The surface this antibody covers on the target is mostly helical, with one short loop at its edge. The target is ribosome-binding factor A from an unclassified Acidobacteriota species, a protein whose family helps mature the small ribosomal subunit. Every structure, contact and outcome described here is the output of a model, and none has been measured at the bench.

Target sequence: MRERGHRAERVAELIREELGELLQCEVKDPRVGFATVIAVHVSADMRTARVAVSILGDESQKKQSMEGLASARNYLRHELAQRLGLRHVPAMVFELDRTEESAQRIEELLRQSRNKP

Starting antibody, heavy chain then light chain: VH: DVQLQESGPSLVKPSQTLSLTCSVTGDSISLGSWSWIRKFPGNRLEYMGYVNYIGKTYYNPSLKSRISITRDTSKNQYYLDLNSVTTEDTATYYCANGGGQYWGQGTLVTVSA VL: DIVLTQSPATLSVTPGNSVSLSCRASQSIDKRLHWYQQKSHESPRLLIKAASYLVSGIPSRFSGSGSGTDFTLSINSVETEDFGMYFCQQRYGLPLTFGGGTKLEIK

Co-folded model of the target and the binder:
Amino acid sequence: MRERGHRAERVAELIREELGELLQCEVKDPRVGFATVIAVHVSADMRTARVAVSILGDESQKKQSMEGLASARNYLRHELAQRLGLRHVPAMVFELDRTEESAQRIEELLRQSRNKP
Amino acid sequence: DVQLQESGPSLVKPSQTLSLTCSVTGDSISLGSWSWIRKFPGNRLEYMGYVNYIGKTYYNPSLKSRISITRDTSKNQYYLDLNSVTTEDTATYYCANGGGQYWGQGTLVTVSA
Amino acid sequence: DIVLTQSPATLSVTPGNSVSLSCRASQSIDKRLHWYQQKSHESPRLLIKAASYLVSGIPSRFSGSGSGTDFTLSINSVETEDFGMYFCQQRYGLPLTFGGGTKLEIK
Repeated sequence: MRERGHRAERVAELIREELGELLQCEVKDPRVGFATVIAVHVSADMRTARVAVSILGDESQKKQSMEGLASARNYLRHELAQRLGLRHVPAMVFELDRTEESAQRIEELLRQSRNKP
Repeated sequence: DVQLQESGPSLVKPSQTLSLTCSVTGDSISLGSWSWIRKFPGNRLEYMGYVNYIGKTYYNPSLKSRISITRDTSKNQYYLDLNSVTTEDTATYYCANGGGQYWGQGTLVTVSA
Repeated sequence: DIVLTQSPATLSVTPGNSVSLSCRASQSIDKRLHWYQQKSHESPRLLIKAASYLVSGIPSRFSGSGSGTDFTLSINSVETEDFGMYFCQQRYGLPLTFGGGTKLEIK
């Protein structure tokens, strides 16, 4: 039992896990591309889930993938309701996370500095 | 609540096409992913493939050129066709939703001359 | 394909005792493992998902643990209704694959 868990935090954790599986194995939607769930935050009233995703590709591919995720929203909400046994799943809002791009750039710069000319 | 039921022939001759129907009640197939799984004699389970919410399919490479999964959203049904069967295709065939929460009762299909 | 190896193949137990069933994956699958129970003449019944999440309606004597390659299904105080086949399934990569099963039988 978590000492300081909230119902919203528990639901967010479960949504993150199930979305990860869905995107990896079951969503064969070409509009979505290579999307990874980074974080899920559920509002205190349990009505909204903000889903941060990282998407591989250029800006055009990222835009297409975000549109694809939005188009898949009803499917994803339906699957989450069944998988989590919830009567009502929070409405999902997808947000593009760019943190991995910054981290990858920092790692590349560090690798270049270790190879000192 | 959500129920799946397989239907189709229990006996198929070698070289013919095995065709099965999964009828779904309590849910709309247009909103989910839907799978076929089979269980061989000796308790070996094999995941065959799925059709998803936009009609895209995945097929196990072991079956690639022989399998087709289709759906009819107006009837709330999805289908398995397995071509060119042999006695090695004798198995109990199950339909199930993508997450594995709901399974049909299973239908035994025997492939025999 | 990701291979799942279940052991033992058969496990004999006296009702009231506790048991553990093993599932080992040929590569890391994180926590993406389901456990199913299948009794004679029935379809599979999902018990545990994501290695450790007990499905609603499944008795609390069932629990799952593990991550990576080694996974365990535990049944505390086995009841007569628990006898049957148990299968693990990985959901990390396509094709989804099942273990060969463990038969739980009365000793």

Residues are numbered sequentially along each chain, not by an antibody scheme. In the starting model, the light chain sits over a target helix rich in acid, including E17, E18 and E21. The heavy chain covers the loop from V27 to P30 and a second helix running from A72 to L84. Each round edits the parent sequence, which is the best design so far, and an edit is carried forward only if the result replaces that parent.

## Round 1: light-chain A50R

Q: Position 50 lies in CDR-L2. What happens when its small alanine becomes arginine, with nothing else changed?

A: The edited design is a better predicted binder, and R50 joins the parent sequence. The old A50 only grazes target E17. The new R50 lies along target E17 and E18 and forms salt bridges with both. A positive side chain facing two acids is the likely reason, and because this edit is alone, the gain belongs to it.

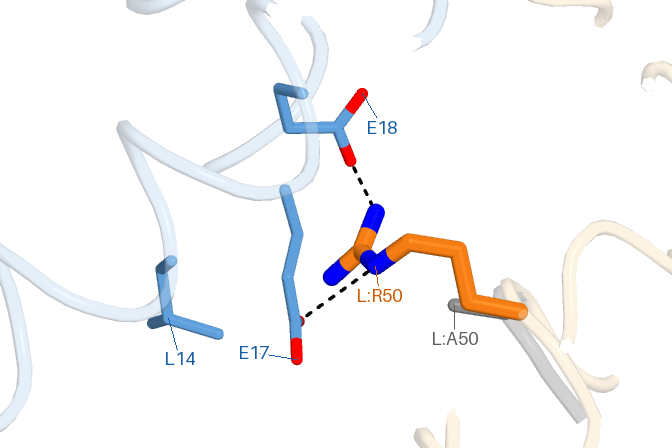
Light-chain A50R beside target L14, E17 and E18, with the old side chain in gray, the new one in orange and the target's residues in blue. In every panel, a dashed line is a polar contact in that particular model; some don't hold up in repeat predictions, and the text doesn't count them.

## Round 2: heavy-chain D27T and light-chain L94W

Q: One edit is in CDR-H1, the other in CDR-L3. How does the pair compare with the parent sequence?

A: It is strongly disfavored by the calculation, so the parent stays as it was. In the parent, heavy-chain D27 hydrogen-bonds to target H78 and Q82, while light-chain L94 rests against target C25. The edited complex has no reliable modelled placement, so its new contacts can't be read. Threonine lacks aspartate's negative charge, which may weaken the hold on H78 and Q82, but the bulkier W94 could equally be at fault.

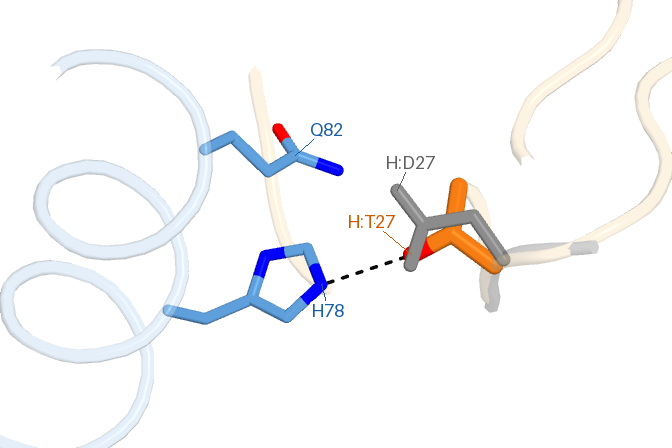
Heavy-chain D27T beside target H78 and Q82.

## Round 3: heavy-chain G32L and Y53K

Q: G32 is in CDR-H1 and Y53 in CDR-H2. Does the parent sequence accept leucine and lysine here?

A: This is a far poorer predicted binder, and neither edit is kept. Heavy-chain G32 passes close to target Y75, H78 and E79, while Y53 lies against target A72 and Y75. The model can't place the variant dependably. One plausible factor is that lysine has no aromatic ring to set against Y75, though the two edits are not separated.

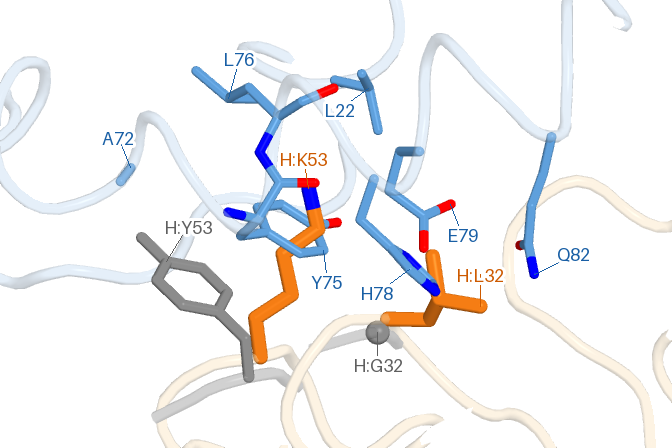
Heavy-chain Y53K and G32L laid onto the parent's pose, near target A72, Y75, H78 and neighboring residues.

## Round 4: heavy-chain Y53R and I54E, light-chain Y92T

Q: Two neighbors in CDR-H2 change along with one residue in CDR-L3. What does the calculation make of the trio?

A: It disfavors the trio by a wide margin, and the parent sequence is unchanged. Before the edits, heavy-chain Y53 covers target A72 and Y75, I54 touches target D29, and light-chain Y92 hydrogen-bonds to target Q24 through its own backbone. No trustworthy pose emerges afterward. Placing glutamate near D29 brings two negative charges together, a likely burden, but the round can't say how much each edit contributes.

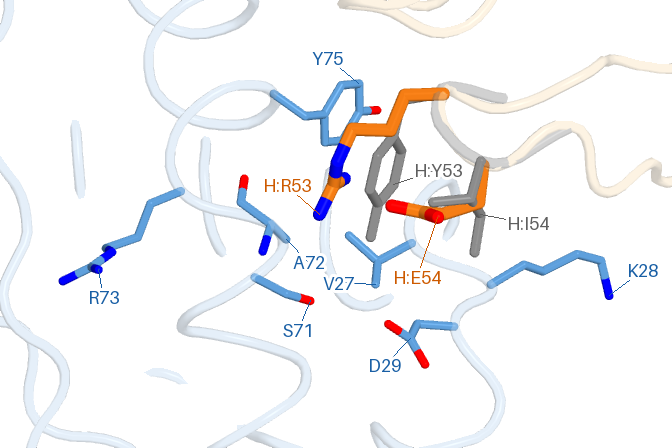
Heavy-chain Y53R and I54E laid onto the parent's pose, near target D29, A72, Y75 and neighboring residues.

## Round 5: heavy-chain Y50F and light-chain G93S

Q: In CDR-H2 a tyrosine loses its hydroxyl, and in CDR-L3 a glycine gains a small polar side chain. Better, worse or level?

A: The pair is a better predicted binder, and both edits enter the parent sequence. Heavy-chain Y50 had hydrogen-bonded to the backbone of target C25. F50 gives that up, along with its contact with the C25 side of the surface, but still lies against target E26 and K28. Light-chain S93 meets C25 as lightly as G93 did, and heavy-chain S33 loses its contact with target Y75. These contacts don't explain the gain, and the round doesn't show which edit brings it.

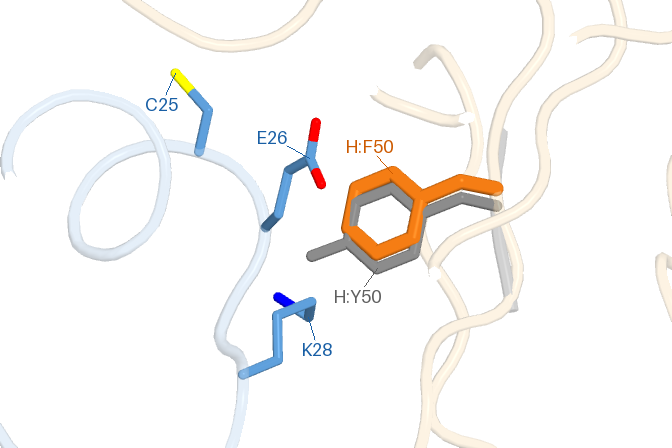
Heavy-chain Y50F beside target C25, E26 and K28.

## Round 6: heavy-chain Y102R and light-chain R50L

Q: CDR-H3 gains a positive charge while CDR-L2 gives one up. Where does that leave the design?

A: Roughly level with the parent sequence, which is retained without these edits. Heavy-chain Y102 had rested on target Q82, and R102 finds no lasting contact. Light-chain L50 still lies against target E17 and E18 but can't keep the salt bridge to E18. Elsewhere, heavy-chain S33 regains Y75 and adds a backbone hydrogen bond to E79, while D27 loses its bond to Q82. The gains and losses may roughly cancel.

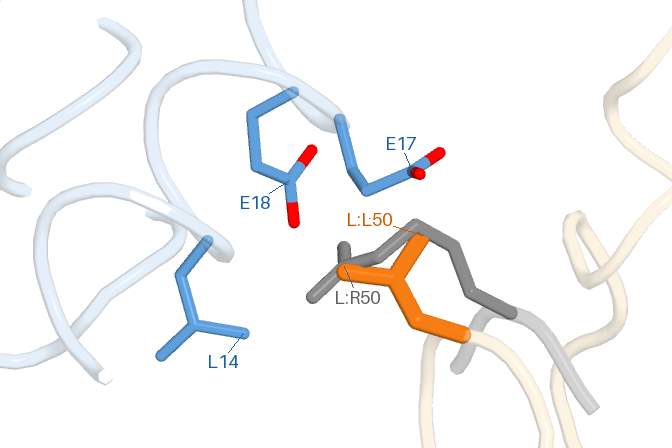
Light-chain R50L beside target L14, E17 and E18.

## Round 7: heavy-chain Y53W, light-chain R32S and Y53M

Q: A larger aromatic enters CDR-H2, while CDR-L1 and CDR-L2 receive serine and methionine. How does the set fare?

A: It is a much poorer predicted binder, and the parent sequence stands. Heavy-chain W53 touches the same target residues as Y53 did: V27, A72 and Y75. Light-chain S32 loses the hydrogen bond R32 made to target Q24, perhaps because serine is too short to reach. Light-chain M53 moves from target L14 to L84. Several contacts appear elsewhere, including a salt bridge from light-chain R50 to target E21, so the contact list alone doesn't account for so large a drop.

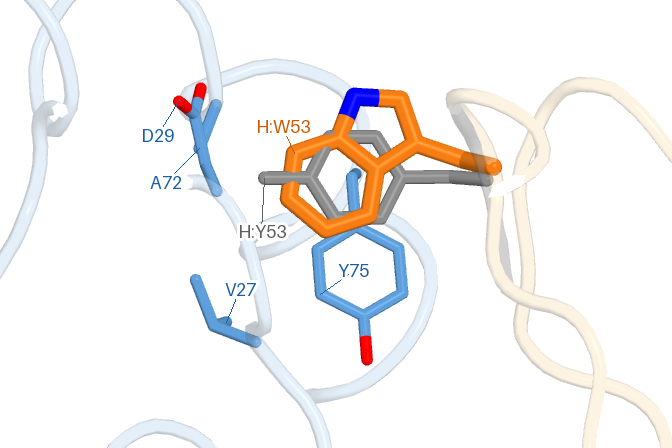
Heavy-chain Y53W beside target V27, D29, A72 and Y75.

## Round 8: heavy-chain I54D and light-chain R91Q

Q: CDR-H2 gains an acid and CDR-L3 loses a base. What is the verdict?

A: Strongly disfavored by the calculation; nothing carries forward. Heavy-chain I54 had leaned on target D29. Light-chain R91 had formed salt bridges with target E21 and E26, despite sitting near the like-charged R83. The variant has no dependable pose. An aspartate facing D29 probably meets repulsion, though the neutral Q91 may also matter.

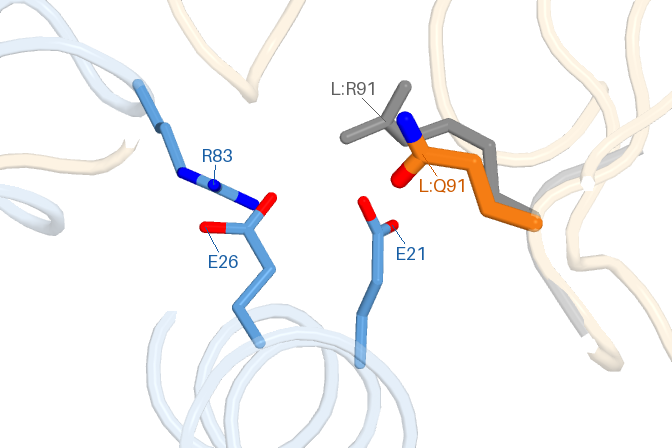
Light-chain R91Q laid onto the parent's pose, near target E21, E26 and R83.

## Round 9: heavy-chain L31G and S33G

Q: Two CDR-H1 side chains are stripped back to glycine. Does the loop still serve?

A: Not according to the model, which rates this a far poorer predicted binder than the parent sequence, so both residues are restored. G31 keeps the backbone hydrogen bond to target H78 but loses the leucine side chain that lay against it. Position 33 has only light contacts before and after. Heavy-chain N52 also drops its hydrogen bond to the backbone of target E26. The missing nonpolar bulk at position 31 is a reasonable suspect, not a proven one.

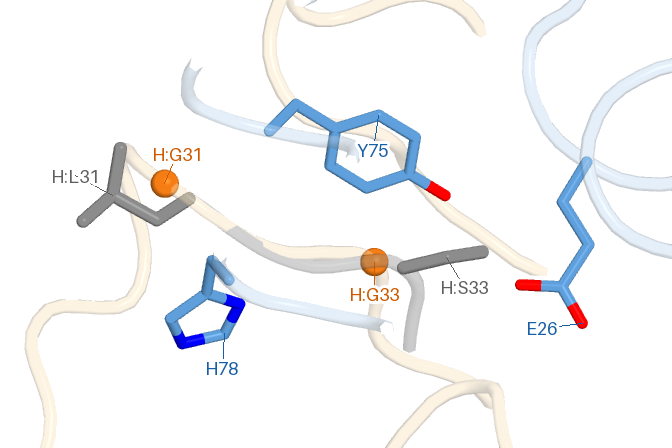
Heavy-chain L31G and S33G beside target E26, Y75 and H78.

## Round 10: heavy-chain I54D and light-chain L94W

Q: Two edits from earlier rounds, I54D and L94W, now appear together. What is the result?

A: The combination is again far below the parent sequence in predicted binding and is dropped. Heavy-chain I54 touches target D29, and light-chain L94 touches target C25; the model offers no reliable view of their replacements. Like charges at heavy-chain position 54 and target D29 remain a fitting explanation, but W94 is present too, so the cause stays shared.

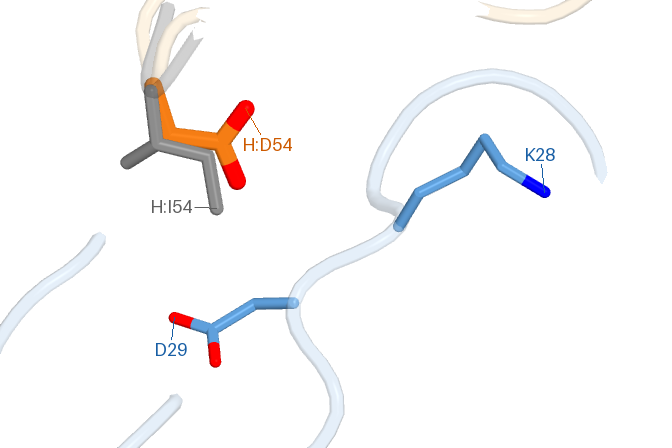
Heavy-chain I54D laid onto the parent's pose, near target K28 and D29.

## Round 11: heavy-chain N97F and G98D, light-chain Y92I

Q: Both third CDR loops change at once. Can the design absorb it?

A: The calculation disfavors it heavily, and the parent sequence is kept. Heavy-chain N97 had hydrogen-bonded to target Q82, G98 had brushed E26 and R83, and light-chain Y92 had bonded to Q24 through its backbone. The new complex can't be placed with confidence. Phenylalanine's side chain can't form N97's hydrogen bond, which may be part of the cost; the other two edits can't be excluded.

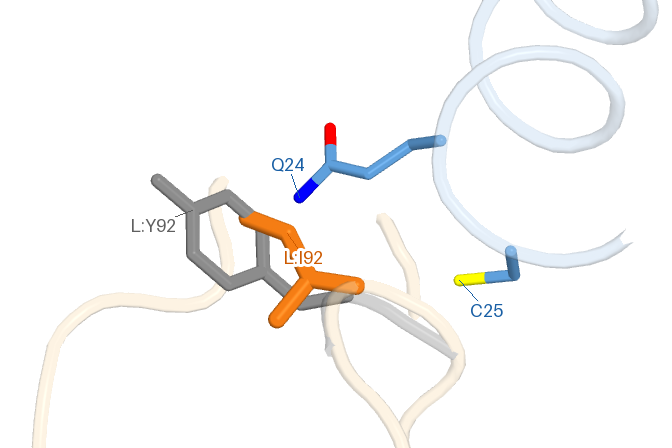
Light-chain Y92I laid onto the parent's pose, near target Q24 and C25.

## Round 12: heavy-chain N97V and light-chain Y53N

Q: In CDR-H3 a polar residue becomes nonpolar, and in CDR-L2 an aromatic becomes polar. Which way does the prediction go?

A: Sharply down, so the parent sequence remains. Heavy-chain N97 supplies a hydrogen bond to target Q82, and light-chain Y53 covers target L14. No firm pose shows what V97 and N53 do instead. Both swaps run against the local chemistry, since valine's side chain can't hydrogen-bond and asparagine suits a leucine poorly, but their shares are unknown.

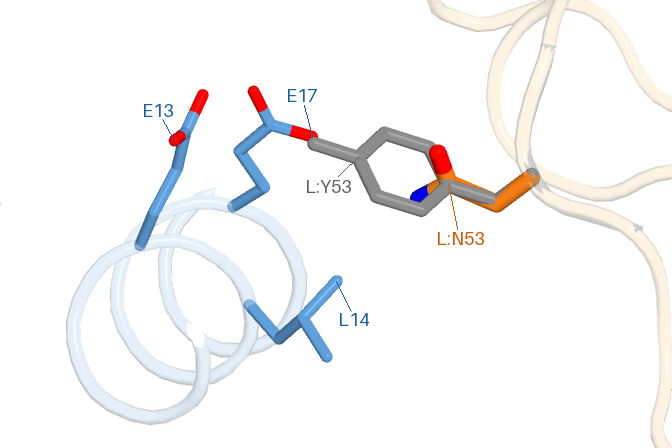
Light-chain Y53N laid onto the parent's pose, near target E13, L14 and E17.

## Round 13: light-chain R50G and Y53L

Q: Two CDR-L2 residues are trimmed, one to glycine and one to leucine. How much changes?

A: Very little: the design is about equal to the parent sequence as a predicted binder, and the edits are not carried forward. G50 loses R50's contacts with target E17 and E18, including the salt bridge to E18. L53 still lies against target L14, as Y53 did. Leucine's nonpolar match to L14 may help offset the lost charge, but the pairing hides each edit's effect.

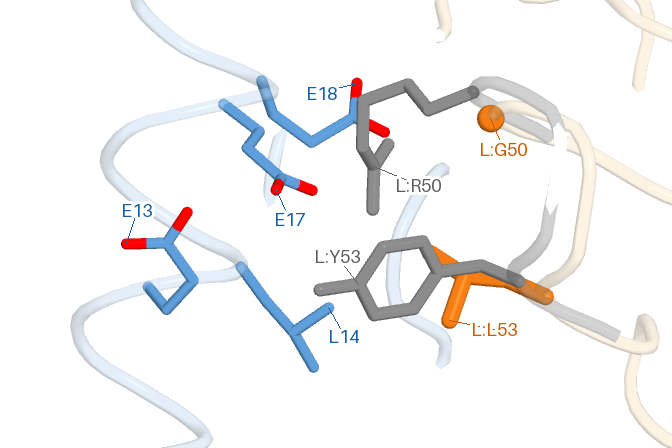
Light-chain R50G and Y53L beside target E13, L14, E17 and E18.

## Round 14: heavy-chain G32R and light-chain R32Q

Q: Position 32 changes in both chains, in CDR-H1 and CDR-L1. What follows?

A: A far poorer predicted binder follows, and the parent sequence is untouched. Heavy-chain G32 sits close to target Y75, H78 and E79, and light-chain R32 hydrogen-bonds to target Q24. The variant's pose is too uncertain to show new contacts. Arginine is much larger than glycine, so crowding in CDR-H1 is possible, but the loss of light-chain R32 could matter as well.

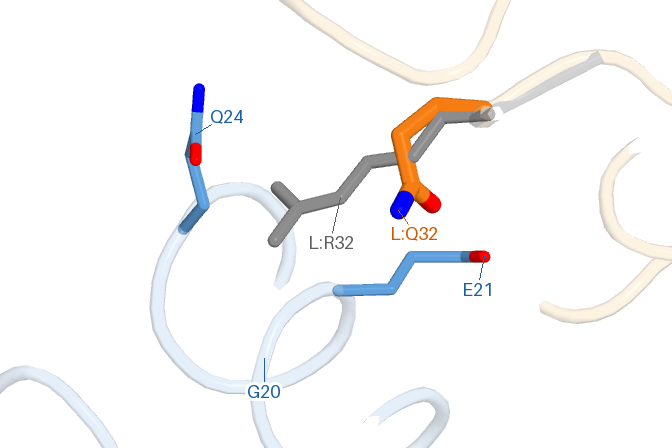
Light-chain R32Q laid onto the parent's pose, near target G20, E21 and Q24.

## Round 15: heavy-chain G98S and light-chain R91K

Q: CDR-H3 takes a small polar residue, and CDR-L3 swaps one base for another. Is this an advance?

A: Yes, the pair is favored by the calculation, and both edits join the parent sequence. Light-chain K91 still lies against target E21 and keeps the salt bridge to E26, though not the one to E21. Light-chain H34 now hydrogen-bonds to E21, and L96 reaches C25, while heavy-chain N52 loses its bond to the backbone of E26. Heavy-chain S98 touches E26 and R83 as lightly as G98 did. Keeping a positive charge at light-chain position 91 probably lets the swap succeed, but the source of the gain is unclear.

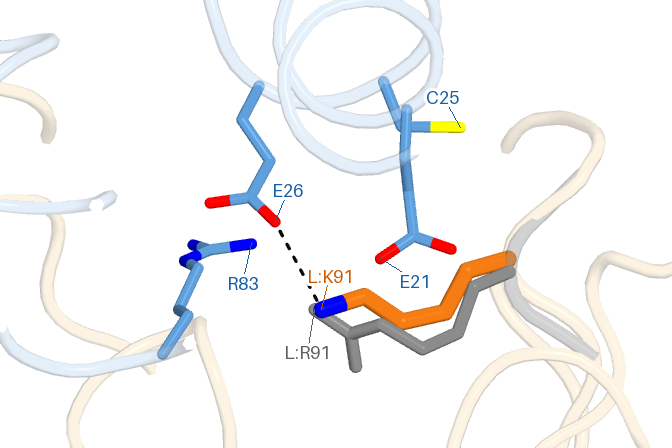
Light-chain R91K beside target E21, C25, E26 and R83.

## Round 16: light-chain K49R, K91H and Y92Q

Q: A framework residue and two CDR-L3 residues change together. Does the parent sequence gain or lose?

A: It gains: the trio is a better predicted binder, and all three edits are kept. R49 holds target E18 and adds a salt bridge to E21, while lying against R83 despite the like charge. H91 trades the salt bridge to E26 for a hydrogen bond to E21. Q92 keeps the backbone hydrogen bond to Q24. Heavy-chain N52 and N97 recover their bonds to the E26 backbone and Q82, though heavy-chain Y53 loses D29. R49's added pairing with an acid may contribute, but the three edits can't be ranked.

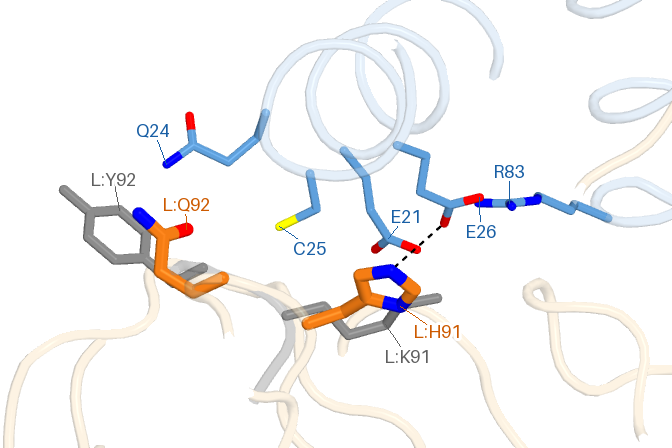
Light-chain K91H and Y92Q beside target E21, Q24, C25, E26 and R83.

## Round 17: light-chain R49K and R50A

Q: Positions 49 and 50 both return to their starting residues. What does that do?

A: It makes a far poorer predicted binder, so R49 and R50 stay. K49 keeps the salt bridge to target E18 but loses the one to E21, and A50 gives up both salt bridges, to E17 and E18. Weaker charge pairing with the acidic helix is the likely reason. Still, losing R50 cost little in rounds 6 and 13, so the damage may depend on changing both positions.

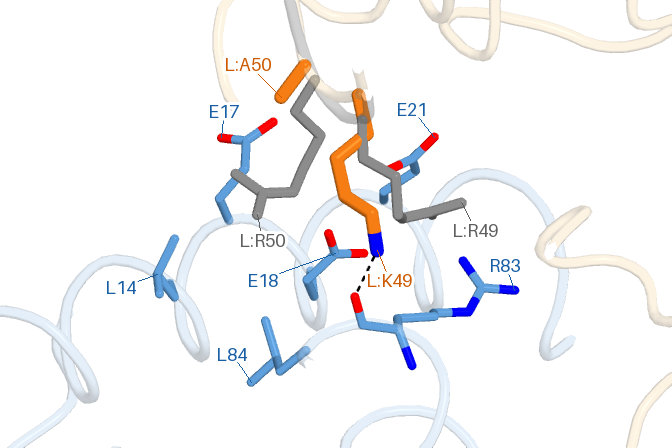
Light-chain R49K and R50A beside target L14, E17, E18, E21, R83 and L84.

## The best design

The parent sequence after round 16 is the overall best, and it is a far better predicted binder than the starting antibody. It carries heavy-chain Y50F and G98S, and light-chain K49R, A50R, R91H, Y92Q and G93S.

Final antibody, heavy chain then light chain: VH: DVQLQESGPSLVKPSQTLSLTCSVTGDSISLGSWSWIRKFPGNRLEYMGFVNYIGKTYYNPSLKSRISITRDTSKNQYYLDLNSVTTEDTATYYCANSGGQYWGQGTLVTVSA VL: DIVLTQSPATLSVTPGNSVSLSCRASQSIDKRLHWYQQKSHESPRLLIRRASYLVSGIPSRFSGSGSGTDFTLSINSVETEDFGMYFCQQHQSLPLTFGGGTKLEIK

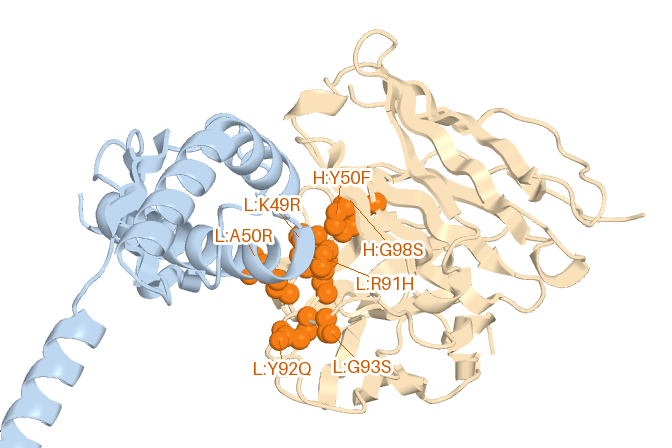
The whole final complex, with the target in pale blue, the binder in pale orange and the side chains that differ from the start as orange spheres.

## What this target wants from a binder

The predictions favor positive charge over the target's acidic helix. Light-chain R50 is the clearest case, because it improved the design alone, though leucine or glycine there came out level when paired with other edits. R49 fits the same pattern, facing E18 and E21. At light-chain position 91, lysine and then histidine appear in improved designs, while glutamine appears only in a poor one. Light-chain R32 is best kept: serine and glutamine both came with large losses, always beside other edits.

Next to the acids, target L14 suits a nonpolar or aromatic partner. Light-chain Y53 serves, and leucine seems tolerated, while methionine and asparagine came in failing combinations.

On the heavy chain, the predictions favor keeping Y53 against A72 and Y75, L31 against H78, and the polar D27 and N97 near H78 and Q82. Position 50 accepts phenylalanine. The strongest warning is against acid at heavy-chain position 54, beside D29: all three designs carrying it fell far behind, though each had other edits. Large residues at heavy-chain G32 and tryptophan at light-chain L94 also look unwise, with the same doubt.